The target is a RelE/ParE family toxin of a type II toxin-antitoxin system, with the sequence: MRLVRRFHSEAELEFEAAVDWYDVQQPGLGDDFLQSVEEALEFVLEWPSIAPVVSGWDQEPEVRTQSVARFPYQVHFFLINHELIIVAIAHHRRRPNYWKGRV

The starting design is a 92-residue minibinder: DEKAELRDQAFSLTRQRHALKKGRADGSLDPEKVQRALALIDRLKAVIHRENFEVIEARATKARKRARFLRAGRESPAFRARHPKAIEQAEQ

Predicted starting complex, target first:
Amino acid sequence: MRLVRRFHSEAELEFEAAVDWYDVQQPGLGDDFLQSVEEALEFVLEWPSIAPVVSGWDQEPEVRTQSVARFPYQVHFFLINHELIIVAIAHHRRRPNYWKGRV
Amino acid sequence: DEKAELRDQAFSLTRQRHALKKGRADGSLDPEKVQRALALIDRLKAVIHRENFEVIEARATKARKRARFLRAGRESPAFRARHPKAIEQAEQ
């Protein structure tokens, strides 16, 4: 078993809220967002070292970031003991490092 | 195993919630059954949330400890000699 993934509860709530929001904006857009996040997570699980460290993050653990295709979102995560810990599903408009208390 | 499934359940539950709301909106699912299923999802998420909060805090602490030992081991041969198992584990 390679990496398994685990969501911080606040990241899960962000993901859920974004899906709901896109559903309201346009039919099918929530489905598209779900797909793009799944694809980002699958990429990170297969290639966890490619994602860069979050800009300006100089603390331990290293938190890395992966773009969500087509949407203004980033998946922020750290790795430990073969687990991928998702700490944020972060809209680009959020203040930098607003999620730091989750780490 | 069951723990691996629990770790991934949050994403799966969000996907299920979305499908239920979509089926209610387009009329393909019984609204009362949808409401009961959504309530169950909320209860399951609360259980997962409590468990994940504690586990993630422990994981972040372990990651910080590992980084501290690796830095100290690079900077001090005496420290490396005093803590061989901790440094060996951190290097894995």

The site spans the target's helices, where acidic residues surround Phe15, Val19 and Leu34, and its neighbouring strands and loops, which present Arg5, Arg6 and several nonpolar side chains. The binder meets it with an N-terminal loop and two helices. All structures and binding effects described here are computed rather than measured. Each variant is made from and compared with the incumbent, the best design so far.

The first variant combines F11Y, R15Y and R59N, and the prediction is weaker binding. In the starting binder, Phe11 lies against target residues including Phe7, Phe15 and Leu41, while Arg15 and Arg59 form salt bridges with the target's Glu38 and Glu83. The variant cannot be placed reliably. A hydroxyl in nonpolar surroundings or the lost charges could be responsible, and the starting design stays.

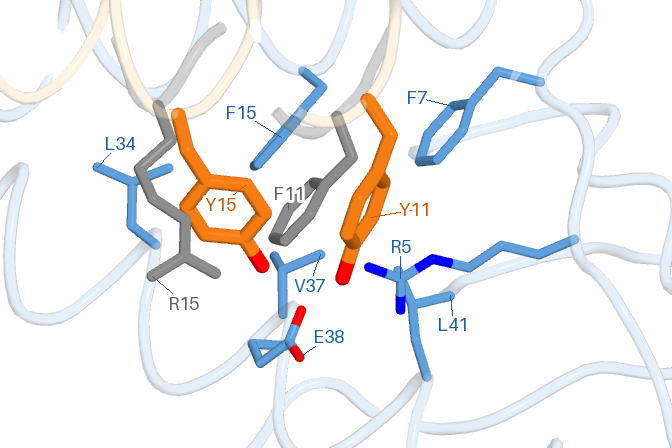
F11Y and R15Y overlaid on the earlier pose near target Phe7, Phe15 and Glu38, with old side chains gray, new ones orange and target residues blue. Each close-up shows one of several predicted models, with close polar atoms joined by dashes; the text counts only contacts that most of the models share.

Modelling suggests that, upon A4V, the binder retains about the same affinity. Its Ala4, in the N-terminal loop, makes no lasting contact, and valine only grazes the target's Val4, apparently burying too little surface to matter. The mutation is not kept.

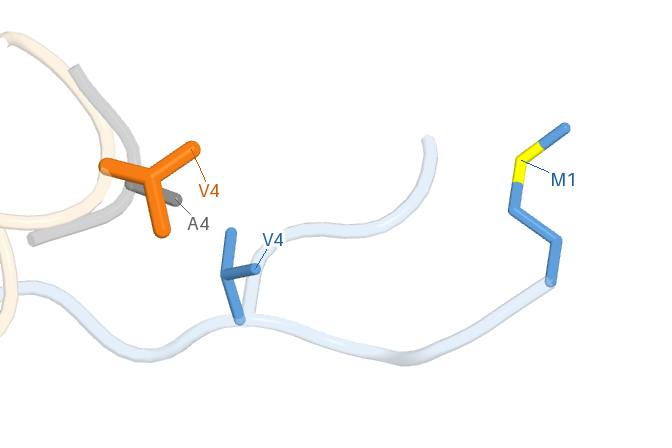
A4V beside target Met1 and Val4.

After F11Y, H18Y and V55E, the binder is expected to lose affinity relative to the incumbent. Its His18 normally hydrogen-bonds to the target's Asp23 and Asp31, and its Val55 rests on the target's Arg6. No dependable bound structure emerges. Tyrosine may be too long to reproduce the histidine's bonds, and F11Y again accompanies a loss, but neither is tested alone.

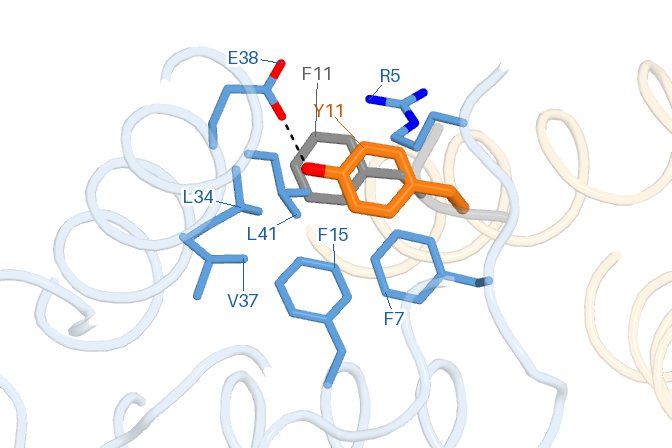
F11Y among target Phe7, Phe15, Glu38 and Leu41.

As a result of F53D, predicted affinity rises sharply. Phe53, on the binder's second helix, has no stable partner on the target. Aspartate sits against the target's His8 and Ser9 and hydrogen-bonds to both the backbone and side chain of that serine. Because the serine lies at the start of a helix, where backbone amides are often exposed, a short carboxylate plausibly suits it well. This variant becomes the incumbent.

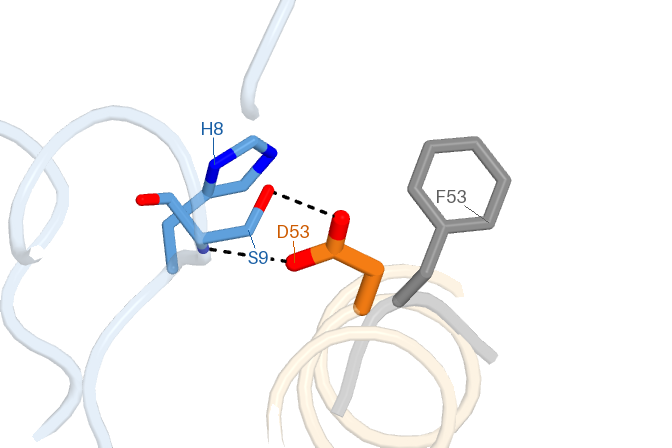
F53D beside target His8 and Ser9.

For N52S, the predicted verdict is worse. The binder's Asn52 hydrogen-bonds to the backbone of target Phe7, and both bonds to and lies along target Arg6. Serine keeps only the backbone bond, which suggests that it is too short to engage both partners.

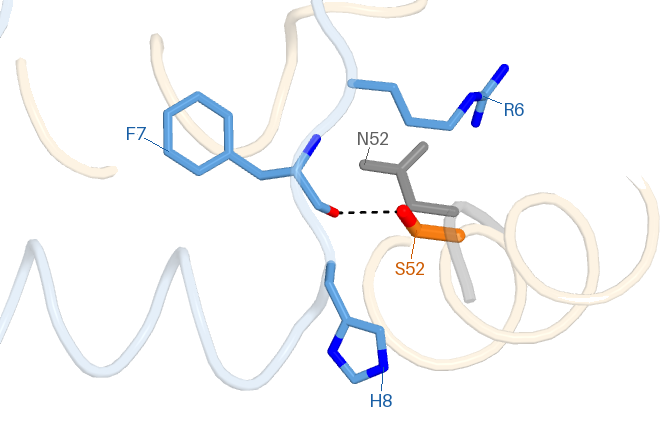
N52S with target Arg6, Phe7 and His8.

Modelling indicates that A10G, I56E and R68F together cost the binder much of its affinity, leaving no credible bound arrangement. In the incumbent, Ile56 nestles among the target's Arg6, His8, Phe78 and Ile85, binder Ala10 touches target Glu12, and binder Arg68 has no regular partner. Burying a charge at position 56 is a likely cause, although glycine may also loosen the first helix.

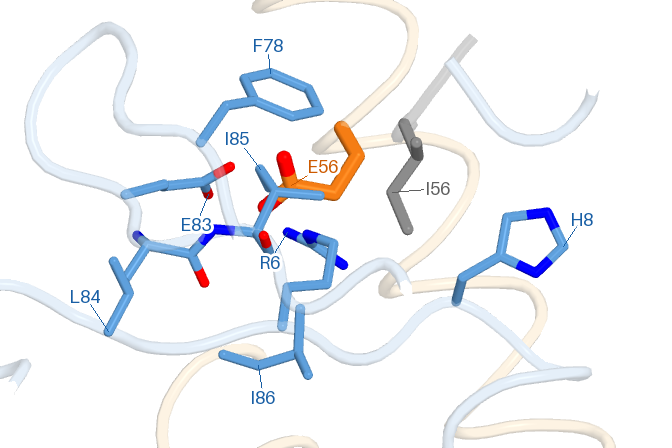
I56E overlaid on the earlier pose, with target Arg6, His8, Phe78 and Ile85.

After T14F, R17K and A67Y, the binder shows a loss in computed affinity. Its new Phe14 reaches the target's Val19 and Leu34 but gives up threonine's hydrogen bond to target Glu12. Binder Lys17 keeps the salt bridge to target Glu16 and loses that to Asp20, while binder Tyr67 touches target Glu60 as alanine did. The added nonpolar contact seems not to repay the polar losses.

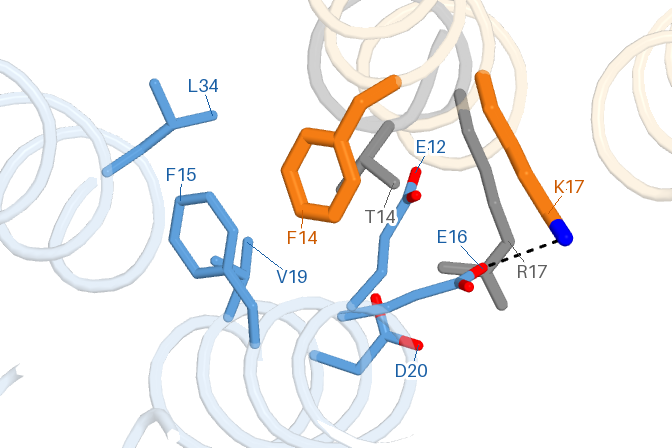
T14F and R17K with target Glu12, Glu16, Val19, Asp20 and Leu34.

As a result of R64L, affinity is predicted to fall. Both side chains lie against the target's Glu60, so the contacts do not explain the difference. The loss of a positive charge beside an acidic loop residue is one possibility.

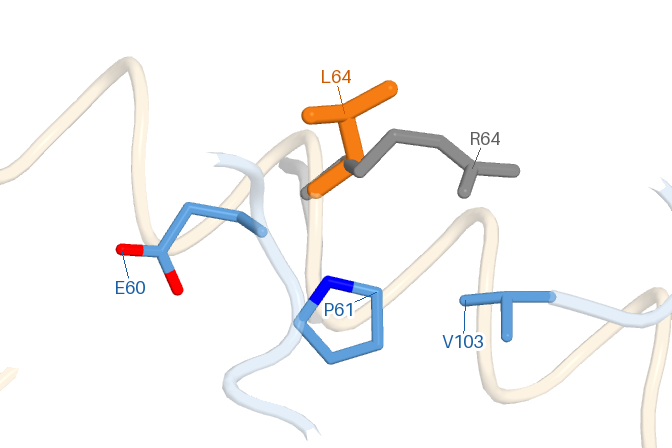
R64L near target Glu60, Pro61 and Val103.

For R15I, K21A and A67V, the model's call is weaker binding. The binder's Ile15 settles against target Leu34, which arginine only brushed, and its Val67 still meets target Glu60. Alanine at position 21, however, cannot keep lysine's salt bridge to target Asp20, and this may outweigh the new packing.

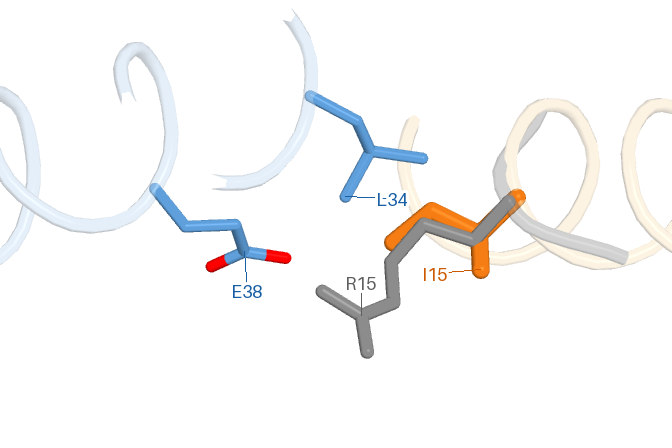
R15I beside target Leu34 and Glu38.

Modelling suggests that the binder loses affinity upon V55W. Valine contacts only the target's Arg6, whereas tryptophan also spreads over Ile80, Glu83 and Ile85. Meanwhile the binder's Arg59 loses its salt bridge to target Glu83, and its Arg7 leaves target Val4. The large ring appears to win surface at its neighbours' expense.

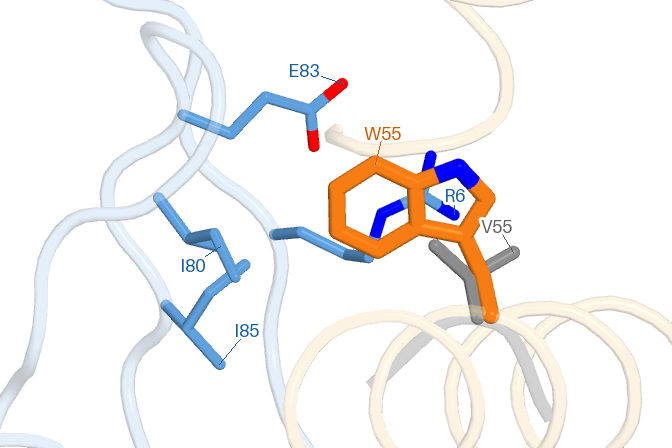
V55W with target Arg6, Ile80, Glu83 and Ile85.

After H49L, D53S and V55Y, a large loss in affinity is expected, and the binding mode becomes uncertain. The incumbent's His49 and Asp53 hydrogen-bond to the target's Glu12 and Ser9, respectively. Leucine's side chain cannot form such a bond, serine lacks aspartate's reach and charge, and tyrosine adds bulk beside target Arg6. Any of these may contribute.

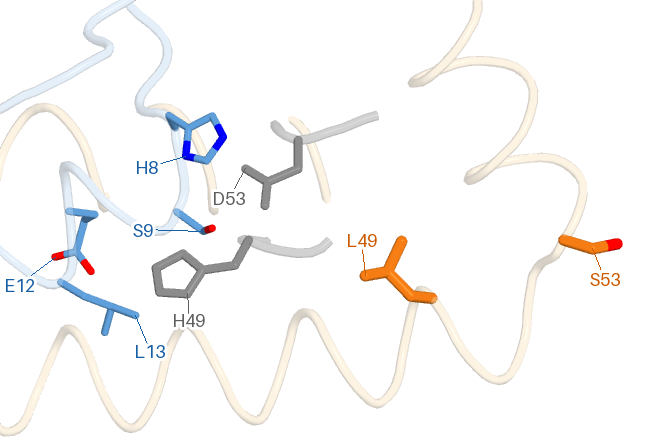
H49L and D53S overlaid on the earlier pose, with target His8, Ser9, Glu12 and Leu13.

As a result of K22D, predicted affinity drops steeply. The binder's Lys22 pairs with the target's Asp31, and the mutation puts a negative charge in its place. The model finds no convincing complex, but turning attraction into repulsion on this acidic face is the natural inference.

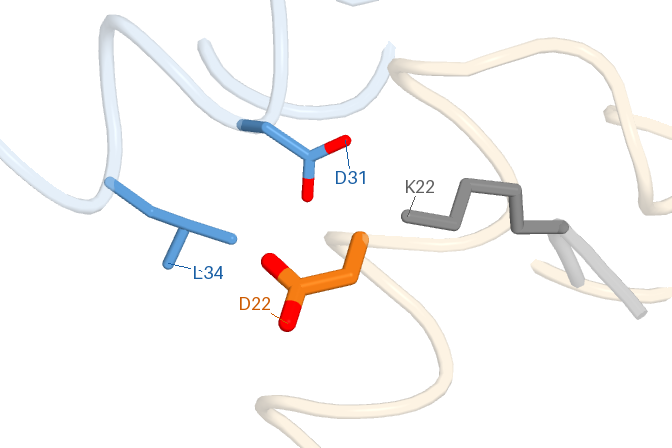
K22D overlaid on the earlier pose, near target Asp31 and Leu34.

For R17H, the prediction is far weaker binding. The binder's Arg17 forms salt bridges with the target's Glu16 and Asp20, one helical turn apart. Histidine, shorter and mostly neutral, manages only a hydrogen bond to Glu16. Since lysine also missed Asp20, spanning these acids probably takes arginine's length and broad charged tip.

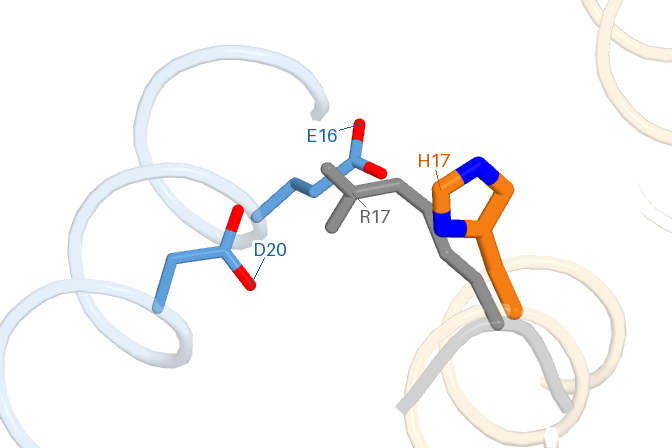
R17H facing target Glu16 and Asp20.

Modelling suggests that, upon R7E, L40E and A60I, the binder gains affinity. Its Arg7 paired with target Glu83 but lay close to the like-charged target Arg6. Glutamate instead forms a salt bridge with target Arg5, replacing the one made by binder Asp8, though it comes near target Glu38. Isoleucine at position 60 keeps alanine's contacts with the target's Pro61 and Val103 and adds Phe78, plausibly filling a nonpolar hollow. Nearby, binder Arg64 gains hydrogen bonds to target Gln59 and the backbone of Glu60, while position 40 stays out of contact. The contributions cannot be separated, and all three mutations pass into the new incumbent.

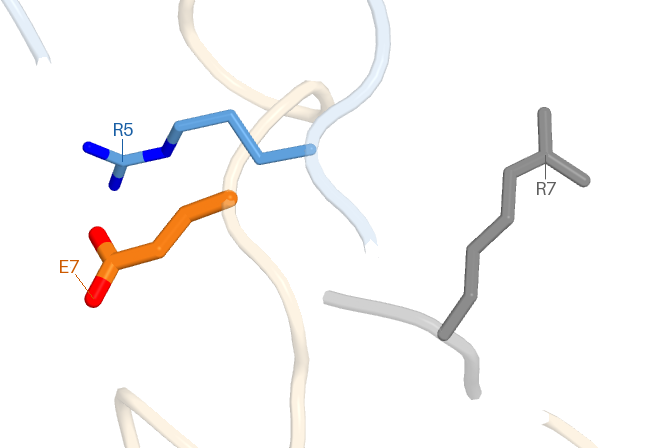
R7E beside target Arg5, with the old binder overlaid on the new pose.

After K45R, the binder is expected to bind less tightly than the incumbent. Its Lys45 forms salt bridges with both Glu12 and Glu16 of the target, whereas arginine touches Glu12 but pairs only with Glu16. Charge is conserved, so the geometry of lysine's compact amino group seems to matter.

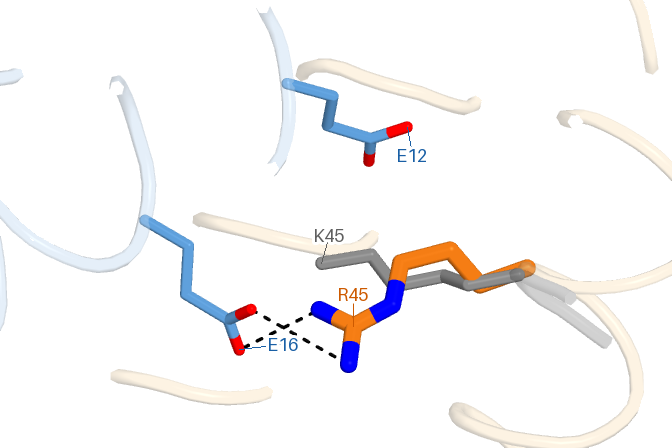
K45R with target Glu12 and Glu16.

As a result of E2N, E7R and R15V, predicted affinity is essentially neither gained nor lost. Restoring the binder's Arg7 recovers its salt bridge to target Glu83, and binder Asp8 again pairs with target Arg5. Position 2 remains free, and binder Val15 merely skims target Leu34. The loop thus seems to accept either charge arrangement, which hints, without proof, that A60I drove the earlier gain. The incumbent is unchanged.

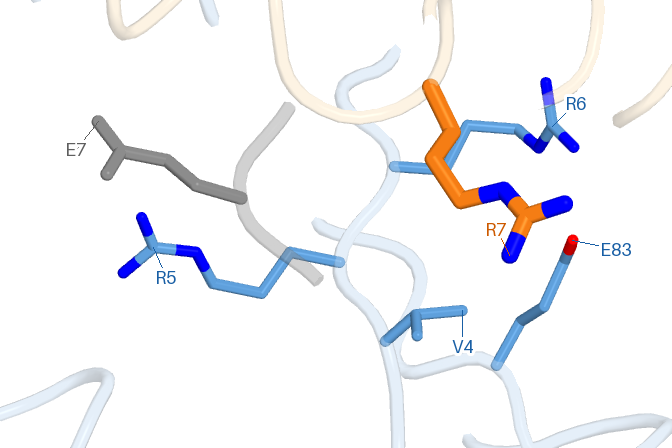
E7R near target Val4, Arg5, Arg6 and Glu83, with the old binder overlaid on the new pose.

For E7Y, K45Q and D53F, the computed verdict is far worse. The binder's Tyr7 leans on target Arg6 and forfeits the salt bridge to Arg5, while its Gln45 offers the target's Glu12 and Glu16 only neutral hydrogen bonds. Phenylalanine at position 53 abandons target Ser9. Given the effect of F53D alone, that reversal probably accounts for much of the loss.

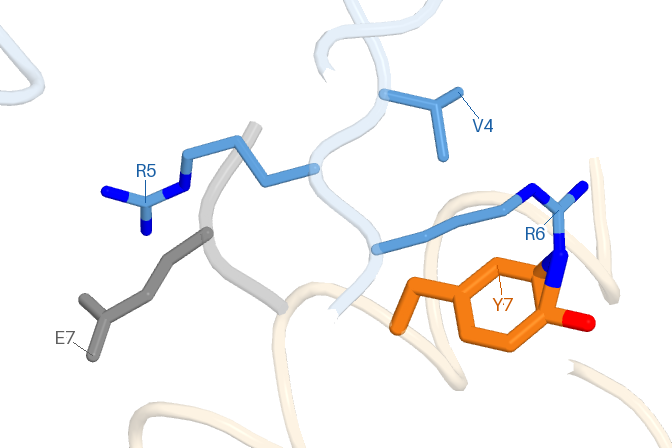
E7Y near target Val4, Arg5 and Arg6, with the old binder overlaid on the new pose.

Modelling indicates that T14A lowers affinity. The binder's Thr14 hydrogen-bonds to target Glu12 and lies against Phe15 and Glu16, whereas alanine retains only Phe15. Binder Lys45 also loses its salt bridge to target Glu12, suggesting that the hydroxyl helps hold that glutamate in place.

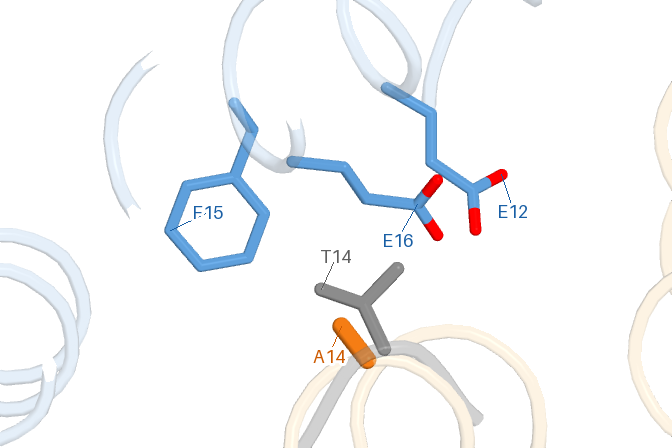
T14A with target Glu12, Phe15 and Glu16.

After R15L, K22S and K45R, the binder shows a large loss in predicted affinity. Its Leu15 rests on target Leu34, but its Ser22 no longer reaches target Asp31, and its Arg45 again lacks the salt bridge to target Glu12. The single mutations at positions 22 and 45 support the inference that these ion pairs matter more than the added packing.

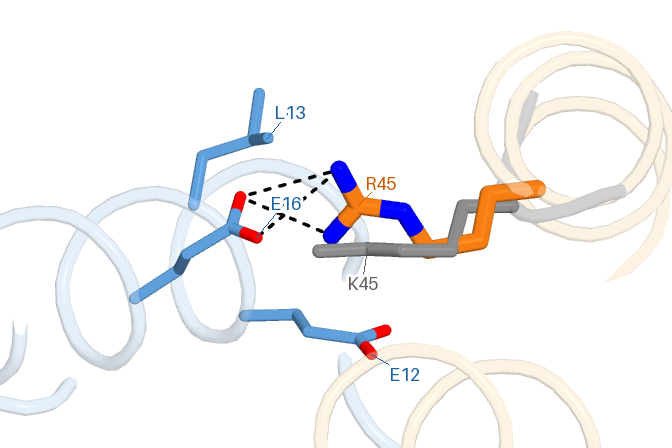
K45R near target Glu12, Leu13 and Glu16.

The best design overall carries R7E, L40E, F53D and A60I. It is predicted to bind far better than the starting design, through a confidently modelled interface, and its sequence is: DEKAELEDQAFSLTRQRHALKKGRADGSLDPEKVQRALAEIDRLKAVIHRENDEVIEARITKARKRARFLRAGRESPAFRARHPKAIEQAEQ

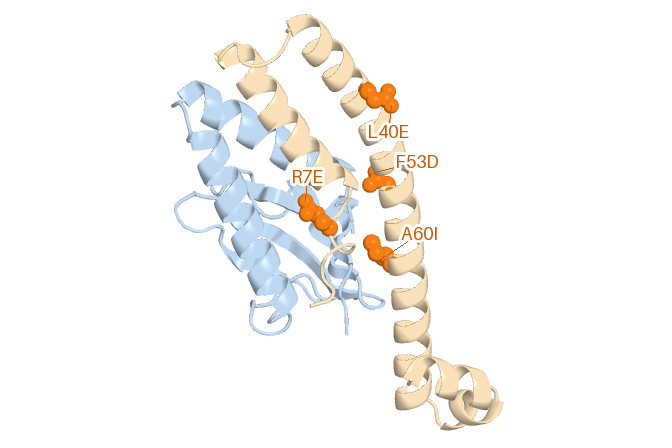
The final complex, with the target pale blue, the binder pale orange and side chains that differ from the start shown as orange spheres.

Taken together, the predictions favor a binder that meets the target's acidic helices with well-placed positive charges: Arg17 for target Glu16 and Asp20, Lys22 for target Asp31, Lys45 for target Glu12 and Glu16, and probably Lys21 for target Asp20. They also favor polar side chains of matching length, above all Asp53 at target Ser9, along with binder Asn52 at target Arg6 and Phe7, and binder Thr14 at target Glu12. Arginine is preferred to leucine at binder position 64, beside target Glu60.

The evidence elsewhere comes mostly from combined mutations and is less direct. It supports keeping the binder's hydrogen-bonding His18 and His49, its Phe11 against target Phe7, Phe15 and Leu41, and its Ile56 and Ile60 over the patch around target Phe78 and Ile85. Binder loop positions 4 and 7 appear more tolerant. The predictions argue against removing or reversing the charges that pair with the acidic helices, treating lysine and arginine as interchangeable, putting a bulky ring at position 55, and trading a salt bridge or hydrogen bond for extra nonpolar contact.